# Side-chain swaps in a nanobody against an archaeal Holliday junction resolvase

The target is a Holliday junction resolvase from Archaea: MGKLKRGIAEEYLYKNKLQKSGNFVFRVAGSLSPADLIVVTKDKVKFIQVKYTKKKCYYFSRFDIEEWKNLKKLKEWNPNIEIEFVIIFKRGMGKKPRIVILRPSVDELPKKVEIPKD

The starting binder is a nanobody, numbered sequentially along its chain: QVKLEESGGGLVQAGGSLRLSCAASGRTFSNLLMGWFRQTPGKERELVAAISPDGRDTHYADSVKGRFTISRDNAKSTVYLQMNSLKPEDTAVYYCAAFDLVTGNVYWGPGTQVTVSS

Modelled complex:
């Protein structure tokens, strides 16, 4: 089966990038986990929520805000895990996507993030 | 809480096979992403294989692809590692690990020795 959705393809590309470090990366189907990607390392689990847009700006929904709060709570209860919230901006045919990564240092999600410039 | 116990390790000649088992006790096995790690003295643990909670997604280290097979039996709360075409460099202590995708907790077994003689 070819690509089912554009966002899924971008998720696979990001997954492959992460795997180059010798870690195992799982895509979690359904709602078995608070995150879309799970990275297994020698001593930690990283939970990564992935969002995708073709626009030049990503506005965080109430759902996104709740997802981030849940990931932050999980980190608080288990300090040995890591969490990330990733926005992938597709720029069109033949252009590399741009990526914004939000890490635990971010307390509350901003209203929006704009596509990063070079 | 999850308790893990490995079995099936031992001494085997190069080219031989072993099957490792890891029995999990606890009520949440179907939520666990399971993995096998190995460690030789003086080196860091390395990821060998991992399997998703439903058993449909697997990962292998490049060094074991085509020779090792991870599987799970959720009814028996057990994960397996079938190790074929064993080489002396596969000699290590093998550890079973459980990654709880709901809580983020990581659990480890005590390990089992695998020794491959030439």
């Amino acid at each position: 089966m070819g690509k089912l959705k554009r966002g899924i393809a971008e998720e696979y590309l990001y997954k492959n990038k992460l795997q180059k470090s010798g870690n195992f990366v799982f895509r979690v189907a359904g709602s078995l986990s608070p995150a879309d990607l799970i990275v297994v390392t020698k001593d930690k689990v990283k939970f990564i929520q992935v969002k995708y847009t073709k626009k030049k700006c990503y506005y965080f929904s109430r759902f996104d805000i709740e997802e981030w709060k849940n990931l932050k709570k999980l980190k608080e209860w288990n300090p040995n895990i890591e969490i990330e919230f990733v926005i992938i901006f597709k720029r069109g045919m033949g252009k590399k996507p741009r990526i914004v990564i939000l890490r635990p240092s971010v307390d509350e999600l901003p209203k929006k993030v704009e596509i990063p410039k070079d | 809480q999850v308790k893990l116990e490995e079995s099936g390790g031992g001494l085997v000649q190069a080219g031989g096979s072993l099957r490792l088992s890891c029995a999990a006790s606890g009520r949440t096995f179907s939520n666990l992403l399971m993995g096998w790690f190995r460690q030789t003295p003086g080196k860091e643990r390395e990821l060998v294989a991992a399997i998703s909670p439903d058993g449909r997604d697997t990962h292998y280290a490049d060094s074991v692809k085509g020779r090792f097979t991870i599987s799970r039996d959720n009814a028996k709360s057990t994960v397996y590692l079938q190790m074929n075409s064993l080489k002396p460099e596969d000699t290590a202590v093998y550890y079973c690990a459980a990654f709880d995708l709901v809580t983020g907790n990581v659990y480890w077994g005590p390990g089992t020795q695998v020794t491959v003689s030439s």

All structures and binding outcomes described here are computational predictions, and none has been measured.

1. D57E, in the binder's CDR2, is predicted to be beneficial. The aspartate lies against target F26, and the glutamate keeps that contact while adding a salt bridge to K15 on a target helix. Its extra methylene probably brings the negative charge within reach of the lysine. This variant becomes the parent sequence.

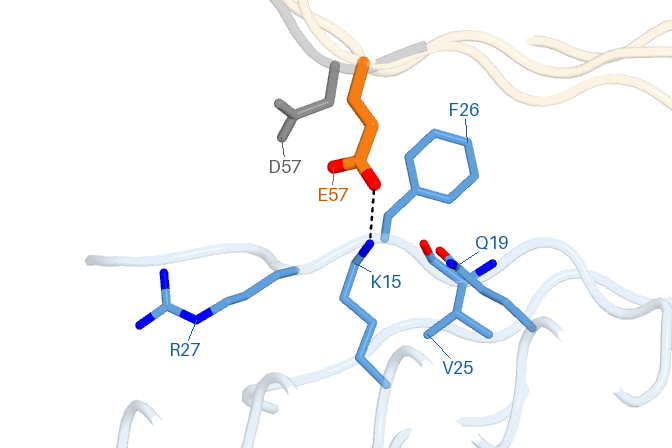
D57E beside target K15, Q19, V25, F26 and R27, with the old side chain in gray, the new one in orange and the target's residues in blue. Dashes in these pictures mark polar contacts in a single prediction; the discussion ignores those that don't recur across predictions.

2. L101I, in CDR3, gives a predicted gain. Leucine touches target I38, whereas isoleucine rests against S33 in a target loop and hydrogen-bonds to it through the binder's backbone. The two side chains are isomers, so shape is the likely cause: branching at the β-carbon may hold the main chain in a position suited to that bond. The swap joins E57 in the parent sequence.

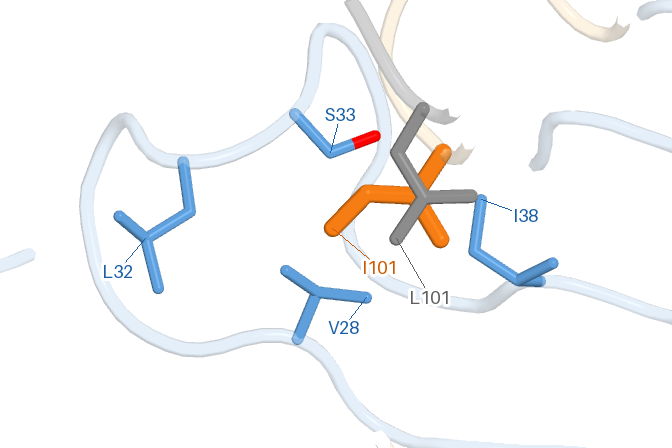
L101I with target V28, L32, S33 and I38.

3. H59Y, in CDR2, is predicted to weaken binding. Histidine contacts target F24 and F26 and hydrogen-bonds to the backbone of V25 between them. Tyrosine keeps only F24, turning toward target G22 and N23 and bonding to the backbone of G22. Binder I101 also exchanges target S33 for F26 as a packing partner. The larger ring seems unable to replace the imidazole's hold on the target strand, and H59 is retained.

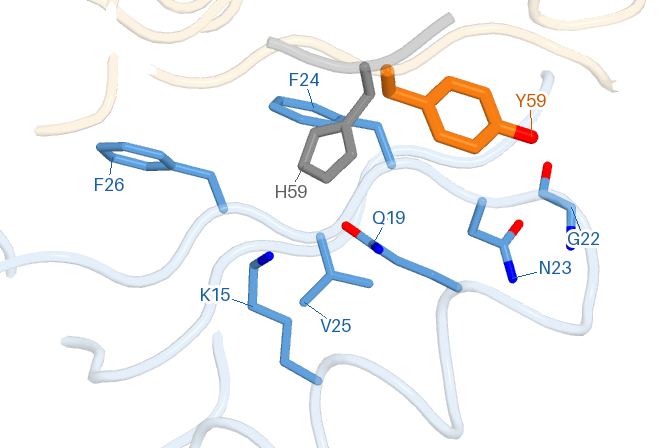
H59Y with target K15, Q19 and the stretch from G22 to F26.

4. I101F brings a large predicted loss. The phenylalanine spreads across target V28, L32, S33 and I38, but the backbone hydrogen bond to S33 disappears, as do the bonds from binder T103 and N105 to target N78. The ring probably displaces CDR3, at a cost that its wider hydrophobic contact cannot repay. The parent sequence keeps isoleucine.

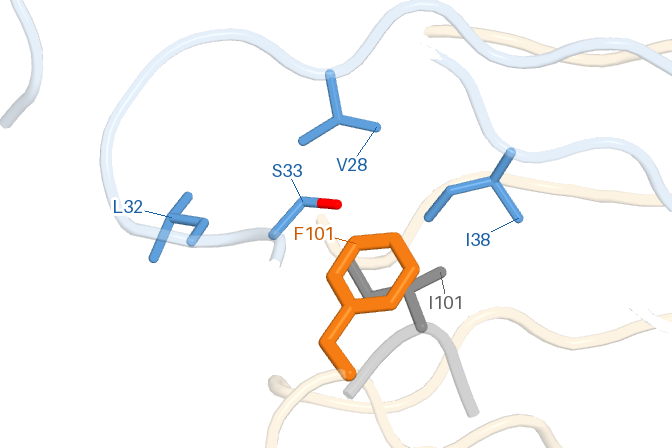
I101F with target V28, L32, S33 and I38.

5. I51F, in CDR2, is predicted to be strongly deleterious. Both the old and the new side chain only graze target F26, so the contacts do not explain the result. A bulkier residue might disturb the nanobody's own packing beneath the loop, but that is conjecture. The swap is discarded.

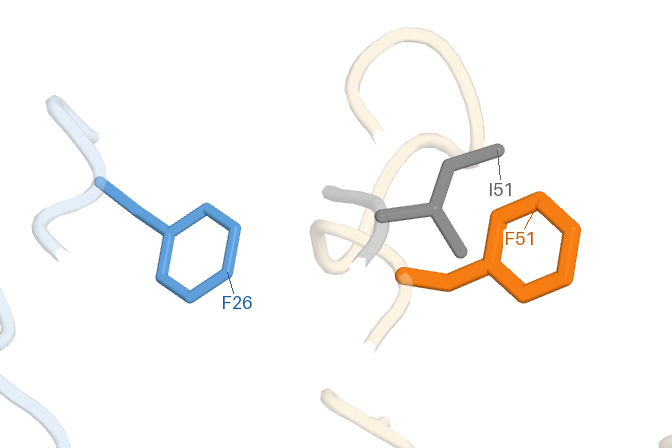
I51F with target F26.

6. With G104L, in CDR3, predicted binding weakens sharply. The glycine sits at the margin of contact with target V45, F47, N78 and I81, and the leucine variant yields no reliable model of the complex. Although these neighbours are mostly hydrophobic, there may be no room for a side chain, or the loop may need a backbone conformation that glycine adopts most easily. Glycine stays.

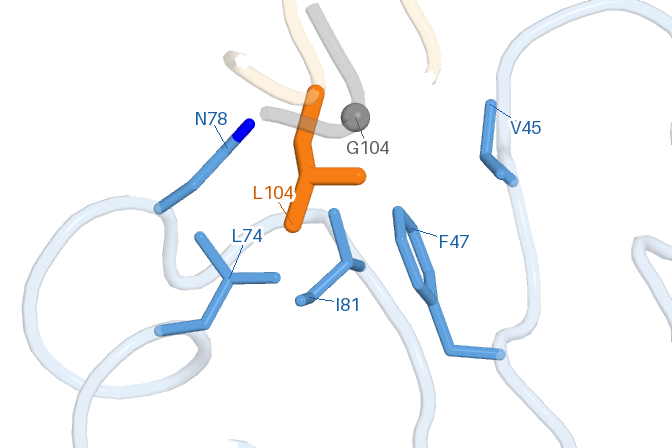
G104L laid onto the earlier design's pose, with target V45, F47, L74, N78 and I81.

7. A large predicted loss follows from A50N, in CDR2. The alanine's methyl group lies against the rings of target F24 and F26. With asparagine, the nanobody cannot be placed on the target with confidence, so there are no new contacts to compare. A polar amide is plausibly a poor match for this aromatic surface, and the parent sequence is unchanged.

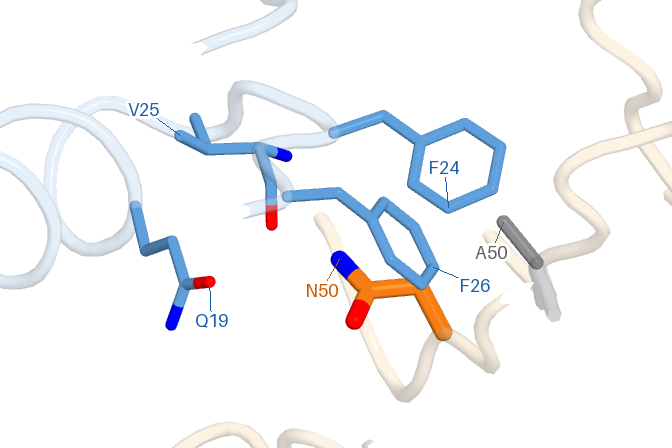
A50N with target Q19, F24, V25 and F26.

8. E57W is predicted to weaken binding greatly. In the current parent sequence, the glutamate pairs with target K15, touches F26 and hydrogen-bonds to the backbone of R27. The tryptophan variant has no dependable binding geometry. An indole cannot form the salt bridge or accept hydrogen bonds as a carboxylate does, which probably outweighs any benefit from a ring near F26. E57 is kept.

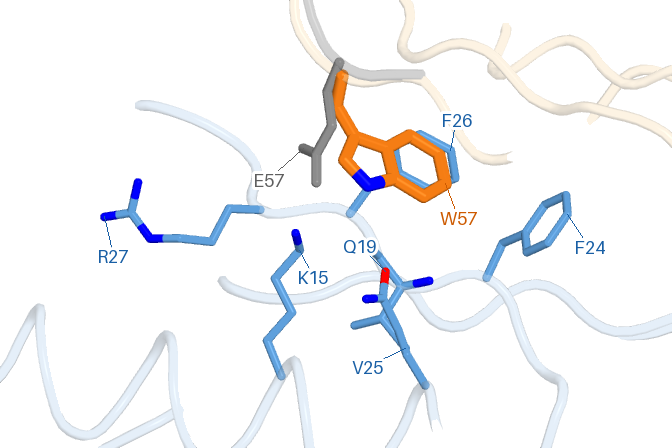
E57W laid onto the earlier design's pose, with target K15, Q19 and F24 to R27.

9. For A50S, the prediction is strongly deleterious. Serine adds just a hydroxyl to the alanine that meets target F24 and F26, yet the placement of the binder becomes uncertain. Together with the asparagine variant, this suggests that the site resists polar groups, which would give up water to sit against the rings. A tight fit may also contribute. Alanine remains.

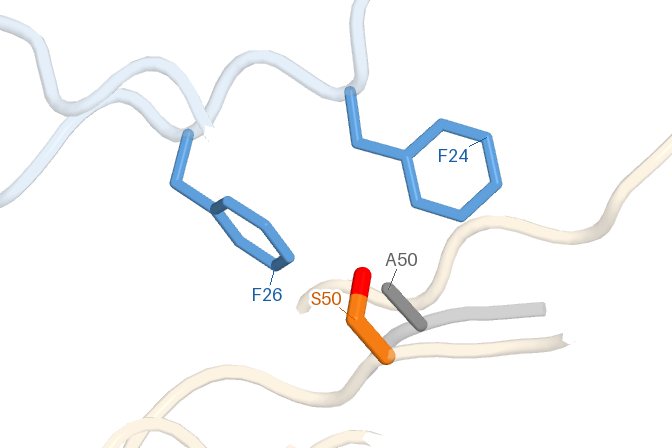
A50S with target F24 and F26.

10. I101R produces a large predicted loss. Isoleucine contacts target S33 and makes a backbone hydrogen bond to it, while arginine leaves no trustworthy model of the interface. A long, charged side chain is presumably ill suited to a site bordered by target V28, L32 and I38. The variant is not carried forward.

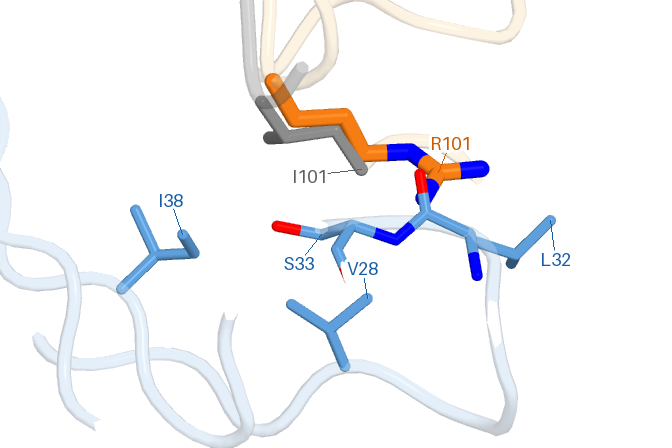
I101R laid onto the earlier design's pose, with target V28, L32, S33 and I38.

11. L33I, in CDR1, is predicted to strengthen binding greatly. Leucine touches target F26 and V40, and isoleucine keeps both while also reaching I38. With size and hydrophobicity essentially unchanged, the shifted branch appears to fit this face of the target's strands more closely. The parent sequence now carries I33, E57 and I101.

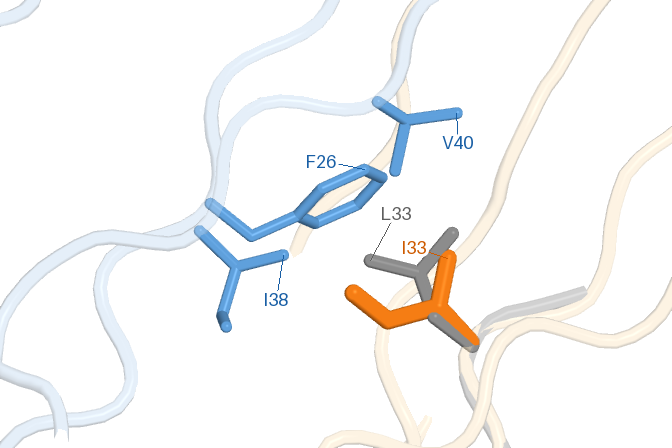
The binder swap L33I with target F26, I38 and V40.

12. I101L, which restores the starting residue in this new background, is predicted to be deleterious. Isoleucine now contacts target V28 as well as S33. Leucine keeps V28 and picks up I38, but loses both the contact with S33 and the backbone hydrogen bond to it. Framework residue L47 of the binder gains a contact with target V40, evidently without compensating. The result agrees with the earlier swap in the opposite direction, and I101 is retained.

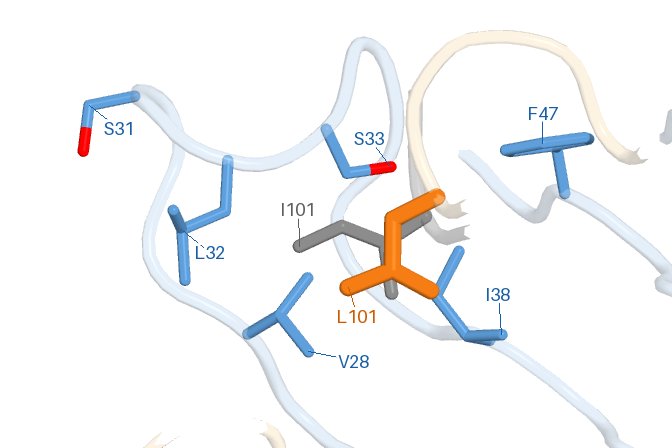
I101L with target V28, S31, L32, S33, I38 and F47.

13. H59F leads to a predicted loss. Here the histidine hydrogen-bonds to target Q19 as well as to the V25 backbone, and it touches F24 and F26. Phenylalanine can make neither bond and, like tyrosine, settles against target G22, N23 and F24. Binder A50 and E57 lose contact with target F26, and E57 loses its bond to the R27 backbone. New contacts from binder I33, F37 and P53, to target F24, T41 and F26 respectively, do not make up the difference. Histidine's compact, polar ring seems to keep CDR2 aligned on the strand, and it stays.

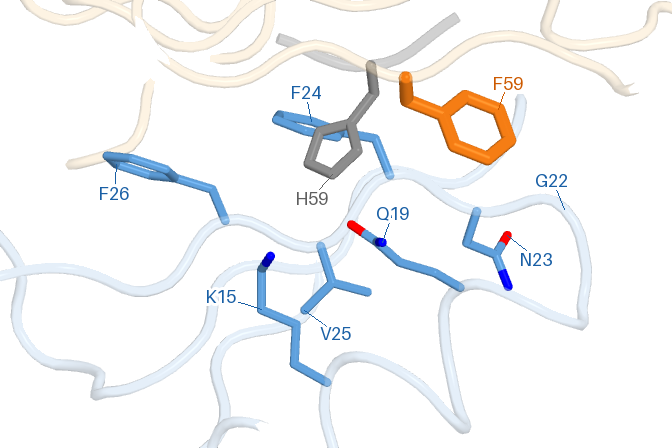
H59F with target K15, Q19 and the stretch from G22 to F26.

14. G104T is predicted to be highly deleterious. Threonine preserves the backbone hydrogen bond that glycine now makes to target N78, and adds contacts with target F47 and L74. Elsewhere, however, binder I101 loses its bond to target S33, and binder I33 and F99 both leave target V40. F99 moves to target I38 and F47, while binder L47 takes up V40. Making room for the side chain appears to shift the surrounding interface, so the swap is rejected.

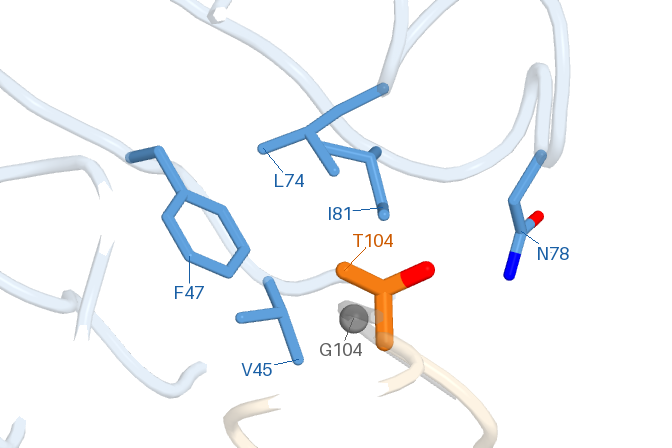
G104T with target V45, F47, L74, N78 and I81.

15. Predicted binding also falls steeply with G104Q. Where glycine bonds to target N78 through its backbone, the glutamine variant gives no credible arrangement of the complex. Hydrophobic, small polar and long polar replacements all fare badly here, which points to a need for glycine's small size or backbone freedom. The parent sequence keeps G104.

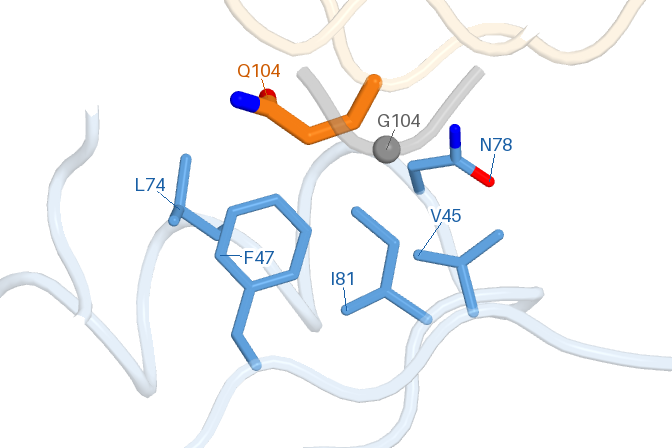
G104Q with target V45, F47, L74, N78 and I81.

16. I101V is predicted to be roughly neutral. Valine keeps the contact with target S33 and the backbone hydrogen bond to it, while trading V28 for L32 and I38. Binder P53 also comes into contact with target L32. Valine shares isoleucine's β-branch, which supports the inference that this shape matters more than the extra carbon. With no clear gain, I101 remains.

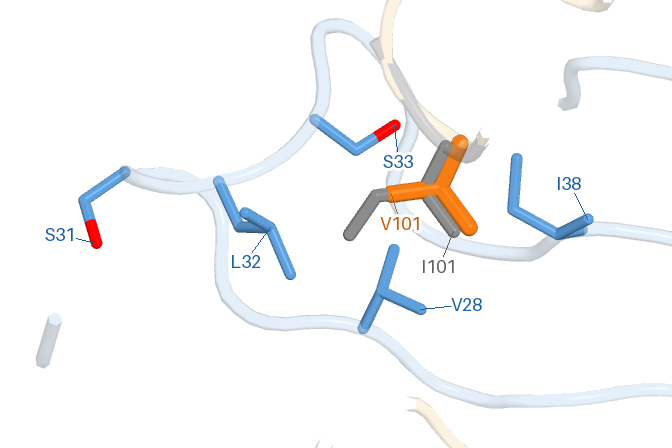
I101V with target V28, S31, L32, S33 and I38.

17. S52L, in CDR2, results in a large predicted loss. Serine and leucine both lie against target F26, and the only other change is a new contact between binder L47 and target V40. These contacts do not account for the loss, although crowding beside the ring is possible. The swap is not adopted.

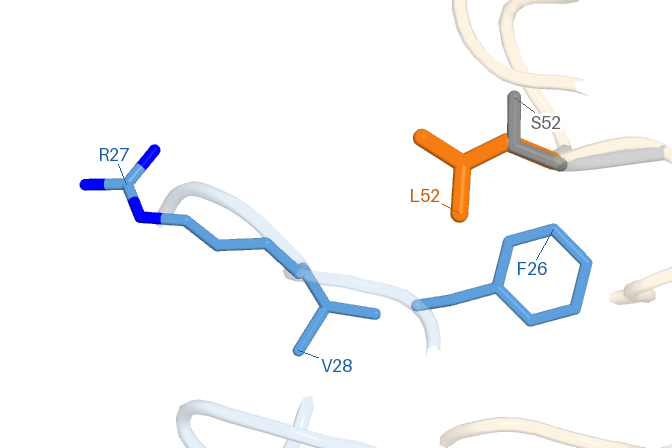
S52L with target F26, R27 and V28.

The best design combines L33I, D57E and L101I. It is predicted to bind far more strongly than the starting nanobody, and its interface is modelled with confidence.

Its sequence is: QVKLEESGGGLVQAGGSLRLSCAASGRTFSNLIMGWFRQTPGKERELVAAISPDGRETHYADSVKGRFTISRDNAKSTVYLQMNSLKPEDTAVYYCAAFDIVTGNVYWGPGTQVTVSS

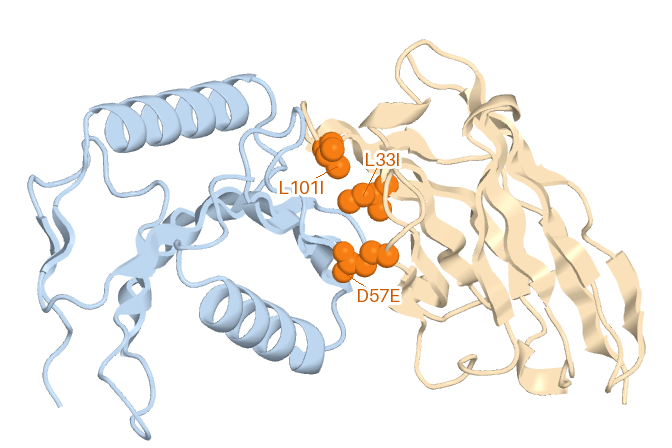
The whole final complex, with the target in pale blue, the binder in pale orange and the side chains that differ from the start as orange spheres.

The predictions favor a binder that covers the target's hydrophobic strand residues F24, F26, I38, V40 and V45 with closely fitting side chains. On the binder, this means isoleucine at position 33 and small residues, A50 and S52, against target F26. Binder L47 and F99 complete this cover, and binder F37 and E44 meet target K42, the latter through a salt bridge, although none of these positions was varied.

Around that patch, the predictions favor specific polar partners. Binder position 57 does best with a glutamate long enough to reach target K15, and position 59 with a histidine that bonds to target Q19 and the V25 backbone. In CDR3, position 101 suits a β-branched hydrophobic residue, isoleucine or valine, that preserves the backbone bond to target S33. Position 104 calls for glycine, within a stretch from T103 to N105 that hydrogen-bonds to target N78.

The binder changes to avoid are polar groups at position 50, added bulk at 51 or 52, tryptophan at 57, phenylalanine or tyrosine at 59, leucine and especially phenylalanine or arginine at 101, and side chains at 104. Every predicted gain comes from a conservative swap that adjusts reach or branching while keeping the residue's chemical character.